# A nanobody interface on EthD

The target is the ethyl tert-butyl ether degradation protein EthD from Sordariales.

Target sequence: MASDTLTFLYPNDSQAGYDMDYLIDKHMPMIQSRWNRSGLTSWAVTNFTPDPEGMPPVYAFAANLIWDKKESLSEALGGGDLDSIVNDMTDFNKKKPIILVGDTVGKTL

Starting nanobody, numbered sequentially along the chain: QVQLVESGGGSVQAGGSLRLSCAASGNISSRYSVGWFRQAPGKEREGVAALVAFLGSTYYADSVKGRFTVSLDNAKNTVYLQMNSLKPEDTALYYCAAARAIAFDLESLEELATYWGQGTQVTVSA

The two are predicted to dock like this:
């Protein structure tokens, strides 16, 4: 059963980088709290690493968010929370993330 | 799959107006961002304006702010670019493009776009 997914890709072009402890301990739980009512069921964060030649990745990390039902994204995004969510991780001078819209077509329980 | 077809291009004198249309064969209003891009001879393609997936908000290149307006007609599944106060430097081939994504700048949207129209020529005479 397909379900709505957002994937945030944060650019690896910030001089200060990202506070990964804050991301995991504060930011992602805050997102879950705000979007739980729209049916957000899970999240995962992937930290990207340099390639074998040592080249830094284009994106520093990704956050993947999965909802339980189709059409839940319109409810979640219609609440006006997206700007505050993005701004919580992108202070002055950081580029905003790219946000991919997708479907989860397979996962483990 | 989505097919995009632009129309409404033409020749106009500086100060004039044109309205470009981008007709889509699929539903582009909720899960797709739609952007307008242009390429002048000898120049790289650049972003002009975008209408953002889900949010319906719009953003514009600095060079066209206050002069151009992007809008969507859901009933016709068509995105418009209203171009006012046209200048010779607006002369270009104009493309519409669609991405299943939310992006906060035109460069990112251009990179993400998977559907592109064939383009419509706009020529602005001095």
């Amino acid at each position: 059963m397909a379900s709505d997914t957002l994937t945030f890709l944060y650019p690896n072009d910030s001089q200060a980088g990202y506070d990964m402890d804050y991301l995991i301990d504060k930011h992602m739980p805050m997102i879950q709290s705000r979007w739980n009512r729209s049916g957000l069921t899970s999240w995962a964060v992937t930290n990207f690493t340099p390639d074998p030649e040592g080249m830094p990745p284009v994106y520093a990390f990704a956050a993947n968010l999965i909802w339980d039902k189709k059409e839940s994204l319109s409810e979640a995004l219609g609440g006006g929370d997206l700007d505050s969510i993005v701004n919580d991780m992108t202070d002055f001078n950081k580029k905003k993330p790219i946000i991919l819209v997708g479907d989860t077509v397979g996962k483990t329980l | 799959q989505v097919q995009l077809v632009e129309s409404g291009g033409g020749s106009v004198q500086a100060g004039g107006s044109l309205r470009l249309s981008c007709a889509a064969s699929g539903n582009i209003s909720s899960r797709y961002s739609v952007g307008w891009f242009r390429q002048a001879p000898g120049k790289e393609r650049e972003g002009v304006a975008a209408l953002v997936a889900f949010l319906g908000s719009t953003y514009y290149a600095d060079s066209v702010k206050g002069r151009f307006t992007v809008s969507l007609d859901n009933a016709k599944n068509t995105v418009y670019l209203q171009m006012n106060s046209l200048k010779p430097e607006d002369t270009a081939l104009y493309y519409c493009a669609a991405a299943r994504a939310i992006a906060f700048d035109l460069e990112s949207l251009e990179e993400l776009a998977t559907y592109w129209g064939q383009g419509t020529q706009v020529t602005v005479s001095a």

All structures and binding outcomes described here come from computation, and none has been measured.

## CDR3 and its neighbouring loops

Round 1 makes three changes in the binder's CDR3: R to K at position 100, I to L at 102 and F to Y at 104. Computed binding falls sharply relative to the starting design. Originally, binder R100 forms a salt bridge with target D103 and a backbone hydrogen bond with target V101. Binder I102 pairs its backbone with target I99 and rests against I99 and L82, while binder F104 lies against target V86, K96 and I99. Conservative as the changes are, the variant cannot be placed reliably, and no single one can be blamed.

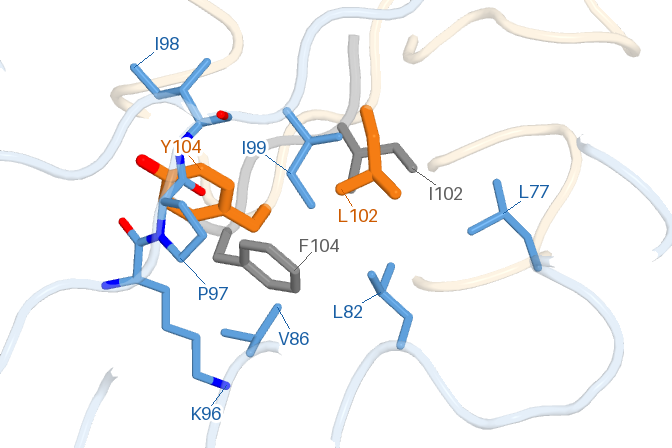
F to Y at 104 and I to L at 102, overlaid on the starting complex near target L82, V86 and I99, with old side chains gray, new ones orange and target residues blue. Dashes in these pictures mark polar contacts in a single prediction; the discussion ignores those that don't recur across predictions.

Round 2 changes the same positions: R to H at 100, I to M at 102 and F to Q at 104. The modelled interaction is much weaker, again without a dependable arrangement. Histidine is a poor partner for a salt bridge, methionine is more flexible than isoleucine, and glutamine lacks a ring, so each could contribute.

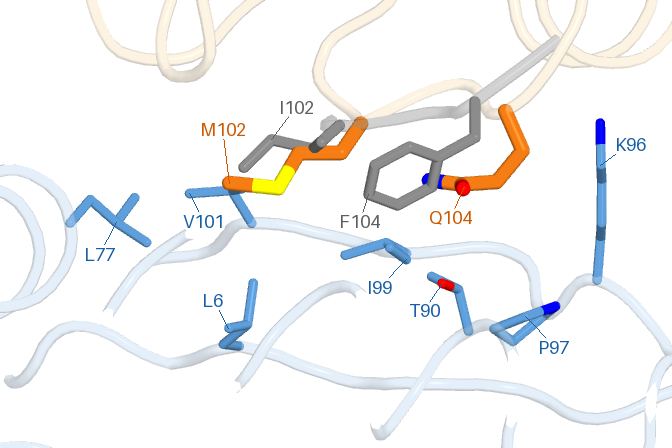
F to Q at 104 and I to M at 102, with target L77, K96, I99 and V101.

Round 3 changes R to L at position 31 in CDR1, and computed binding stays about level. The salt bridge to target D4 disappears and the binder shifts. Its Y32 reaches target V101, and its F54 and L55 reach target L82, but F54 leaves target L73 and V101, and R100 loses its backbone bond. Gains and losses apparently cancel, and the starting design is retained.

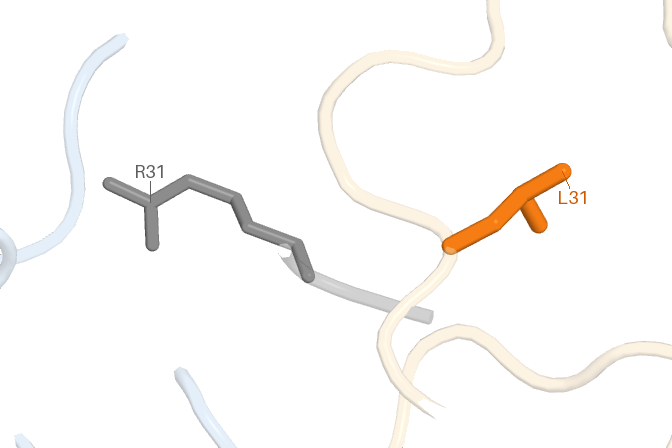
R to L at 31, with the old binder overlaid on the new arrangement and no target residue near enough to draw.

In round 4, F to N at position 104 makes the modelled interaction far weaker. No reliable complex emerges. A short amide probably cannot replace the ring that covers target V86, I99 and the hydrocarbon stem of K96.

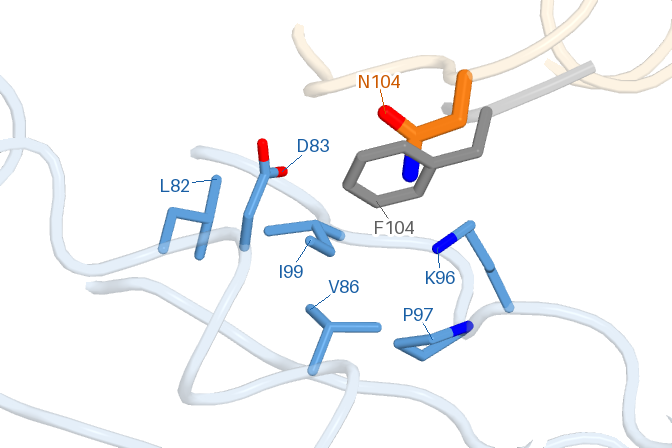
F to N at 104, with target V86, K96 and I99.

Round 5 changes L to F at position 55 in CDR2. Computed binding drops steeply. The leucine sits against helical target residue L77, whereas the phenylalanine variant finds no convincing placement, perhaps because the ring is too bulky there.

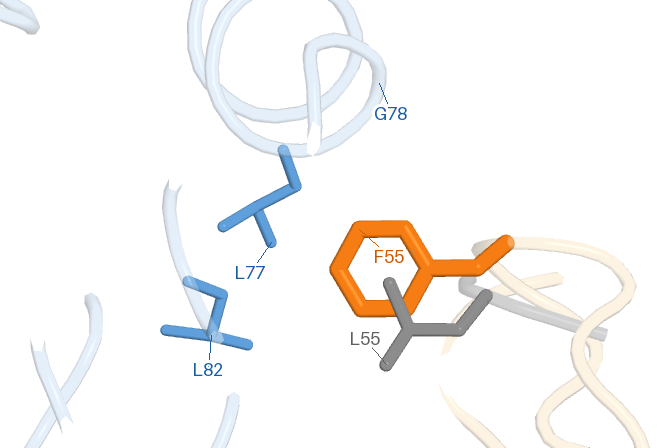
L to F at 55, beside target L77, G78 and L82.

With I to P at position 102, round 6 greatly weakens the modelled interaction. The binder's placement becomes uncertain. Proline has no backbone NH and restricts the chain's shape, which probably disrupts the pairing with target I99. It also has less reach toward target L82 than isoleucine.

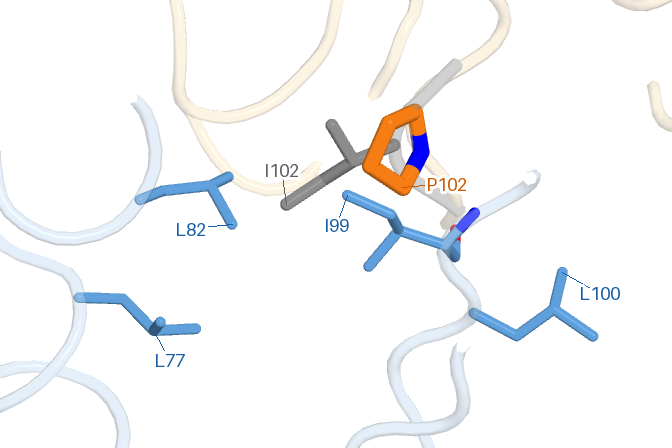
I to P at 102, with target L77, L82 and I99.

## CDR2 and CDR3 beside the helices

Round 7 alters CDR2 with L to T at position 55, G to N at 56 and S to H at 57. Computed binding goes up, and all three changes are carried forward. Binder T55 keeps the contact with target L77, and N56, like the glycine, makes no lasting contact. H57 grazes target D83, which the serine did not reach, while binder F104 adds a contact with target L82. The loop may settle better against this partly polar surface, but the credit cannot be divided.

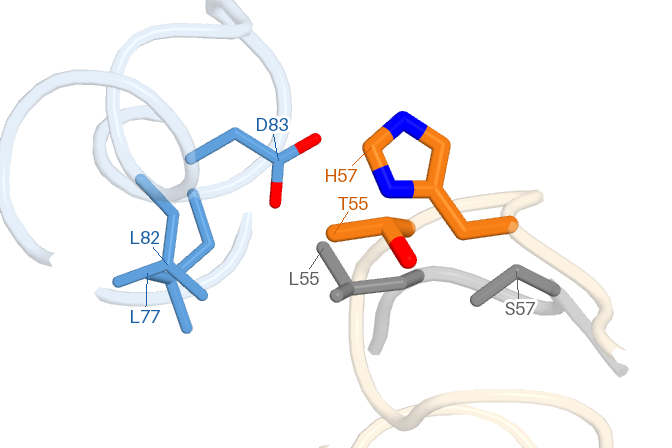
L to T at 55 and S to H at 57, near target L77, L82 and D83.

Round 8 combines R to V at position 31, A to L at 103 and F to Y at 104. The modelled interaction gets stronger, making this the best design so far. Binder V31 gives up the arginine's salt bridges to target D4 and E71, while L103 reaches target I98, which alanine did not. Binder Y104 stays against target V86 and K96, trading L82 and I99 for contact and a hydrogen bond with D83.

The binder also shifts: Y32 meets target V101, F54 moves from target L73 and V101 to L82, H57 settles against target D83, and T55 leaves target L77. Added nonpolar contact and a hydroxyl suited to aspartate are plausible gains, though neither is isolated. Tyrosine at 104 also appeared in round 1, so its surroundings evidently matter.

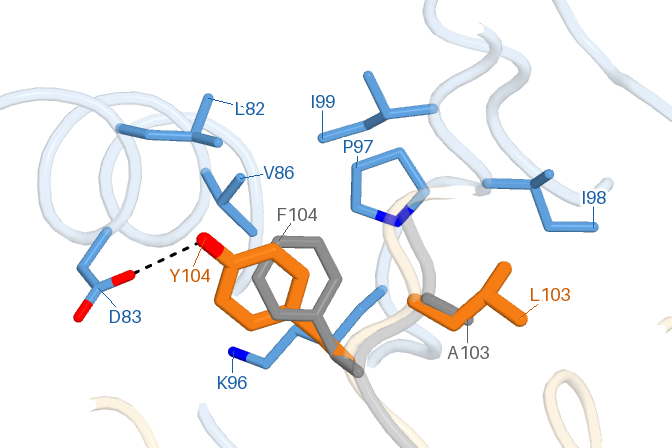
F to Y at 104 and A to L at 103, with target D83, V86, K96 and I98.

Round 9 changes A to V at position 101, with essentially no effect on computed binding. Where alanine only brushes target I99 and L100, valine lies against L100, and binder Y104 regains target I99. These extra contacts bring no evident benefit, and alanine stays.

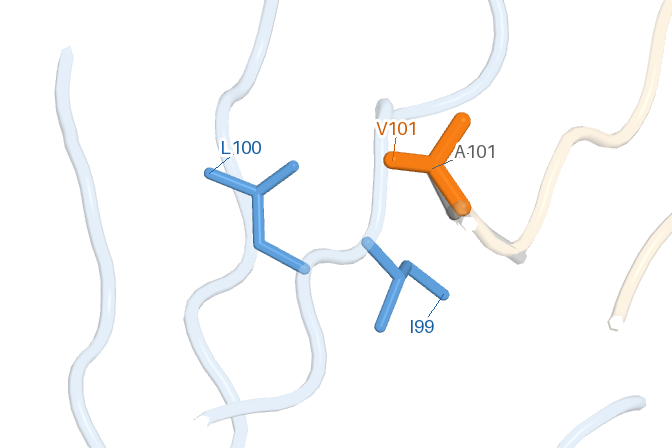
A to V at 101, beside target I99 and L100.

In round 10, Y to E at position 104 sends computed binding far down. Glutamate still touches target K96, but brings a negative charge close to target D83, where tyrosine made a hydrogen bond. Binder F54 also loses target L77 and L82, and I102 loses L82. Repulsion and loss of the ring probably both loosen the hold on the helices.

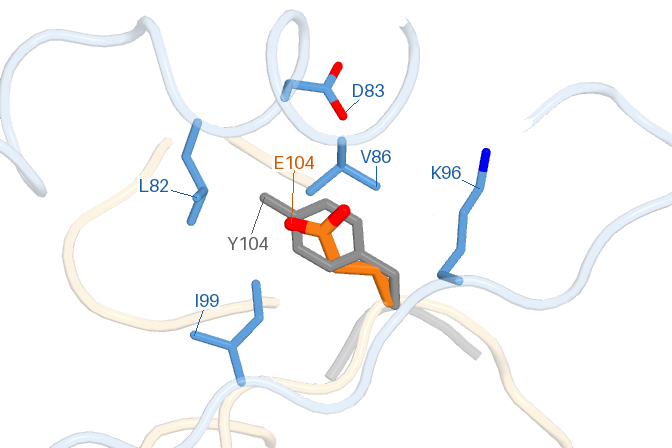
Y to E at 104, with target D83, V86 and K96.

## Along the target strand

Round 11 changes I to V at position 102, D to S at 105 and S to F at 108. The modelled interaction gets weaker. Binder V102 keeps its backbone bond and contact with target I99, but lacks isoleucine's contacts with target L77, L82 and V101. S105 loses a faint contact with target K96, while F108 lies against target P11 and I98, where serine only skimmed I98. The shorter side chain at 102 is a plausible cause, although it is not tested alone.

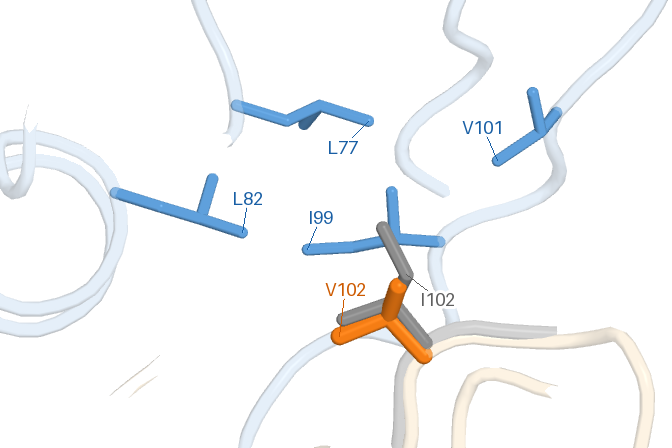
I to V at 102, with target L77, L82, I99 and V101.

Round 12 brings together F to Y at position 54, Y to T at 104 and L to I at 112. Computed binding goes down markedly. Binder Y54 keeps target L77 but exchanges L82 for S74. T104 touches target K96 and I99 and hydrogen-bonds to the backbone of P97, yet misses D83 and V86, and I112 loses target I98. As the binder shifts, its Y32 and T55 find target L77, but I102 leaves target L82 and L103 leaves I98. The new contacts seem unable to offset these scattered losses.

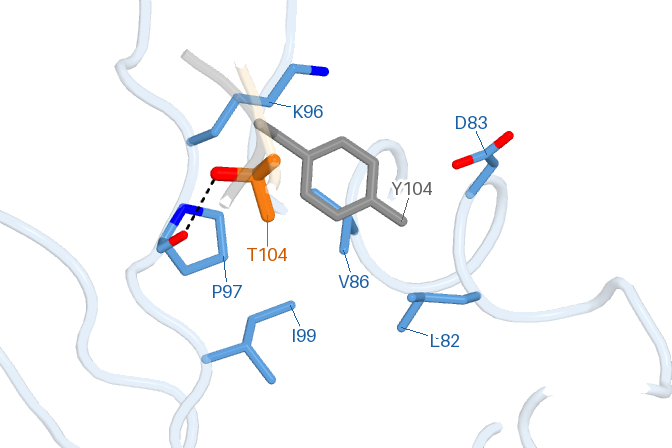
Y to T at 104, with target D83, V86, K96 and P97.

Round 13 changes F to I at position 54, I to F at 102 and L to R at 103. The modelled interaction is far weaker, and the complex cannot be placed with confidence. The original residues all meet nonpolar target side chains: 54 and 102 share L77 and L82, and 103 meets I98. Altered shapes at the first two and a charge at the third could each disturb that fit.

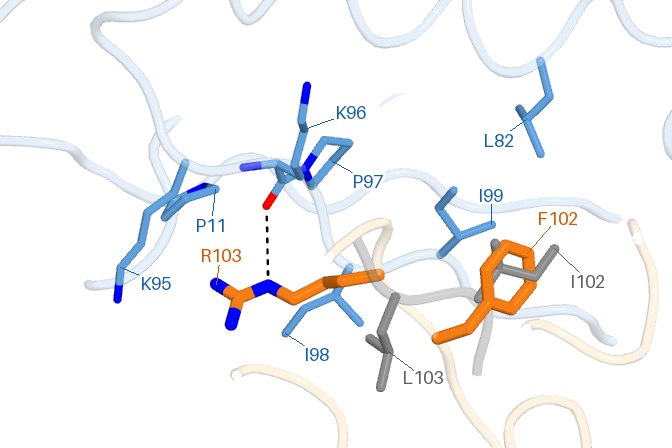
I to F at 102 and L to R at 103, with target L82, I98 and I99.

Round 14 changes only S to P at position 108. Computed binding rises, and this becomes the best design so far. Proline rests against target I98, with which serine had only a glancing contact. Binder D105 now lies against target K96 and hydrogen-bonds to its backbone, and binder T55 reaches target D83. The ring probably supplies nonpolar surface while steadying CDR3 in a useful shape.

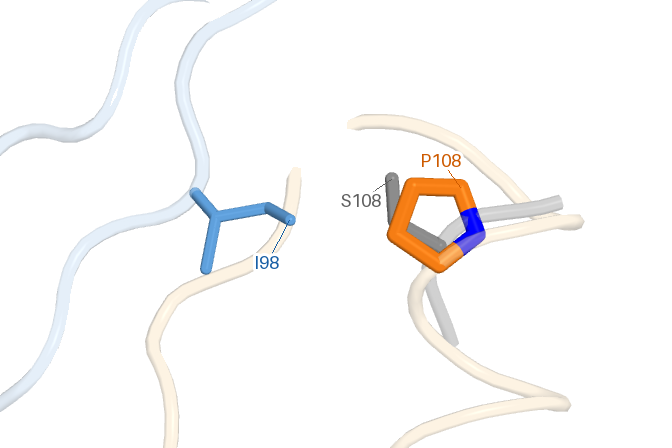
S to P at 108, beside target I98.

In round 15, the changes are I to E at position 102, Y to R at 104 and P to M at 108. The modelled interaction weakens drastically. The binder docks differently: E102 keeps its backbone bond to target I99, but its contacts move to target I98 and L100. R104 finds no steady partner, and M108 moves to target V101. Backbone pairing alone appears insufficient to hold the earlier arrangement.

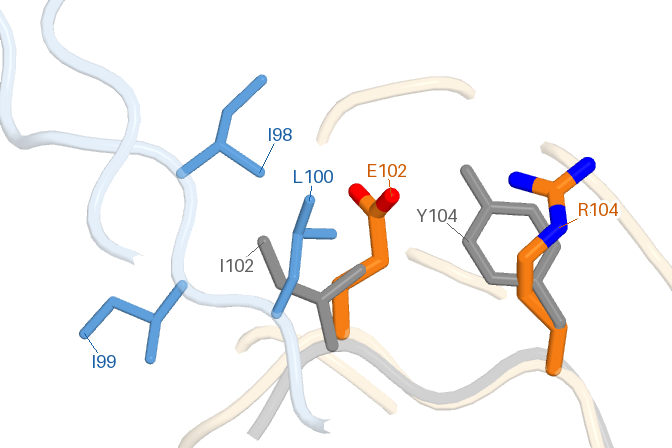
I to E at 102 and Y to R at 104, with the old binder overlaid on the new arrangement near target I98, I99 and L100.

## The aromatic contacts

Round 16 changes Y to I at position 32, H to K at 57 and Y to N at 104. Computed binding is much lower, with no trustworthy placement. The rings removed from the binder had met target V101 (from 32), D83 (from 57), and D83, V86 and K96 (from 104). Asparagine at 104 was already damaging alone in round 4, so it may be sufficient here.

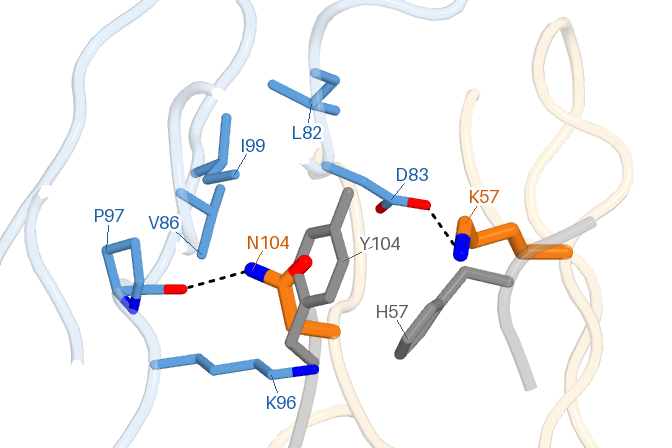
Y to N at 104 and H to K at 57, with target D83, V86 and K96.

Round 17 makes one change, Y to S at position 104, and the modelled interaction becomes much weaker. Serine touches target K96 but neither D83 nor V86. The binder shifts, losing the L103 contact with target I98, the T55 contact with D83 and the D105 bond to K96. Binder H57 gains a hydrogen bond to target D83 and R100 one to the target V101 backbone, but R100 also approaches the like-charged target K70. A hydroxyl seems to be of little use without the ring that positions it.

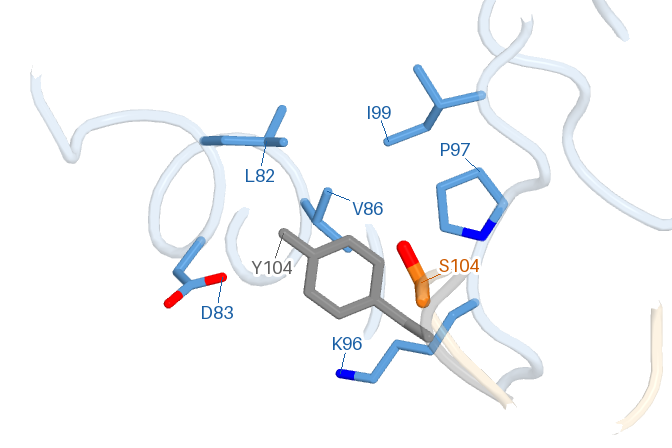
Y to S at 104, with target D83, V86 and K96.

Round 18 changes Y to D at position 32. Computed binding goes down. Tyrosine lies against target V101, whereas aspartate scarcely reaches it, and binder T55 loses target D83. A short, charged side chain is presumably a poor cover for valine.

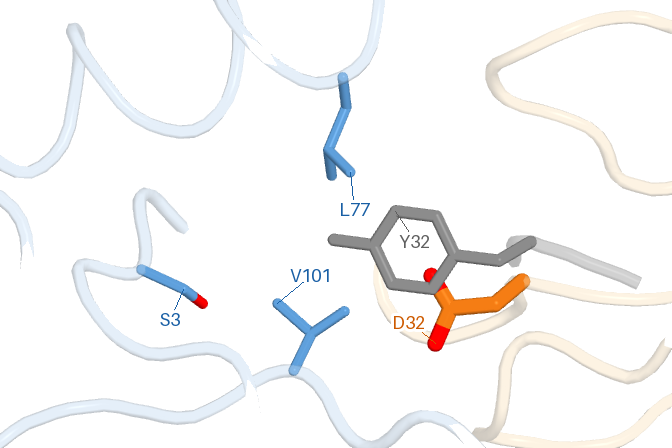
Y to D at 32, with target S3, L77 and V101.

## The interface as a whole

The best design overall comes from round 14 and carries the changes of rounds 7, 8 and 14. Its complex is confidently modelled, and its predicted binding is far stronger than that of the starting nanobody.

Final sequence: QVQLVESGGGSVQAGGSLRLSCAASGNISSVYSVGWFRQAPGKEREGVAALVAFTNHTYYADSVKGRFTVSLDNAKNTVYLQMNSLKPEDTALYYCAAARAILYDLEPLEELATYWGQGTQVTVSA

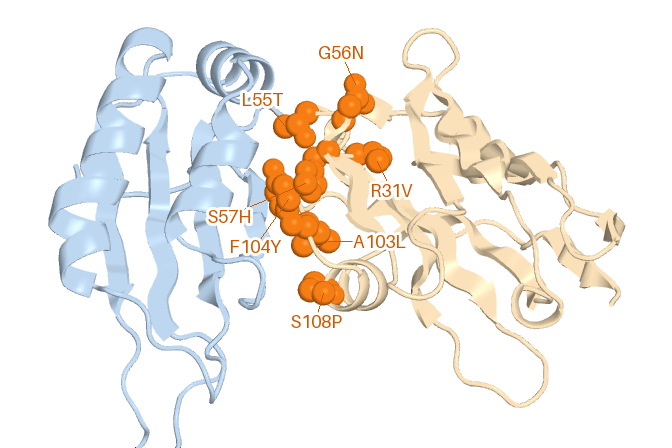
The final complex, with the target pale blue, the binder pale orange and side chains that differ from the start as orange spheres.

The predictions favor a binder whose CDR3 pairs with the target strand while reaching the neighbouring helical surface. Isoleucine at binder position 102 does both, bonding to the backbone of target I99 amid L77, L82 and V101. Position 104 calls for an aromatic ring against target V86 and K96, and tyrosine also offers a hydrogen bond to D83. Target I98 suits nonpolar partners, here binder L103, P108 and L112, with the proline the only retained change tested alone.

Around this core, the preferred design has binder Y32 on target V101 and F54 on target L77. Its polar T55 and H57 meet target D83, and its D105 bonds to the target K96 backbone. The salt bridges from position 31 appear dispensable, and valine at 101 adds nothing evident. The predictions argue against small polar or acidic residues at 104, proline at 102, phenylalanine at 55 and aspartate at 32. Every other replacement tried at 102 also accompanies lower computed binding, although always alongside other changes.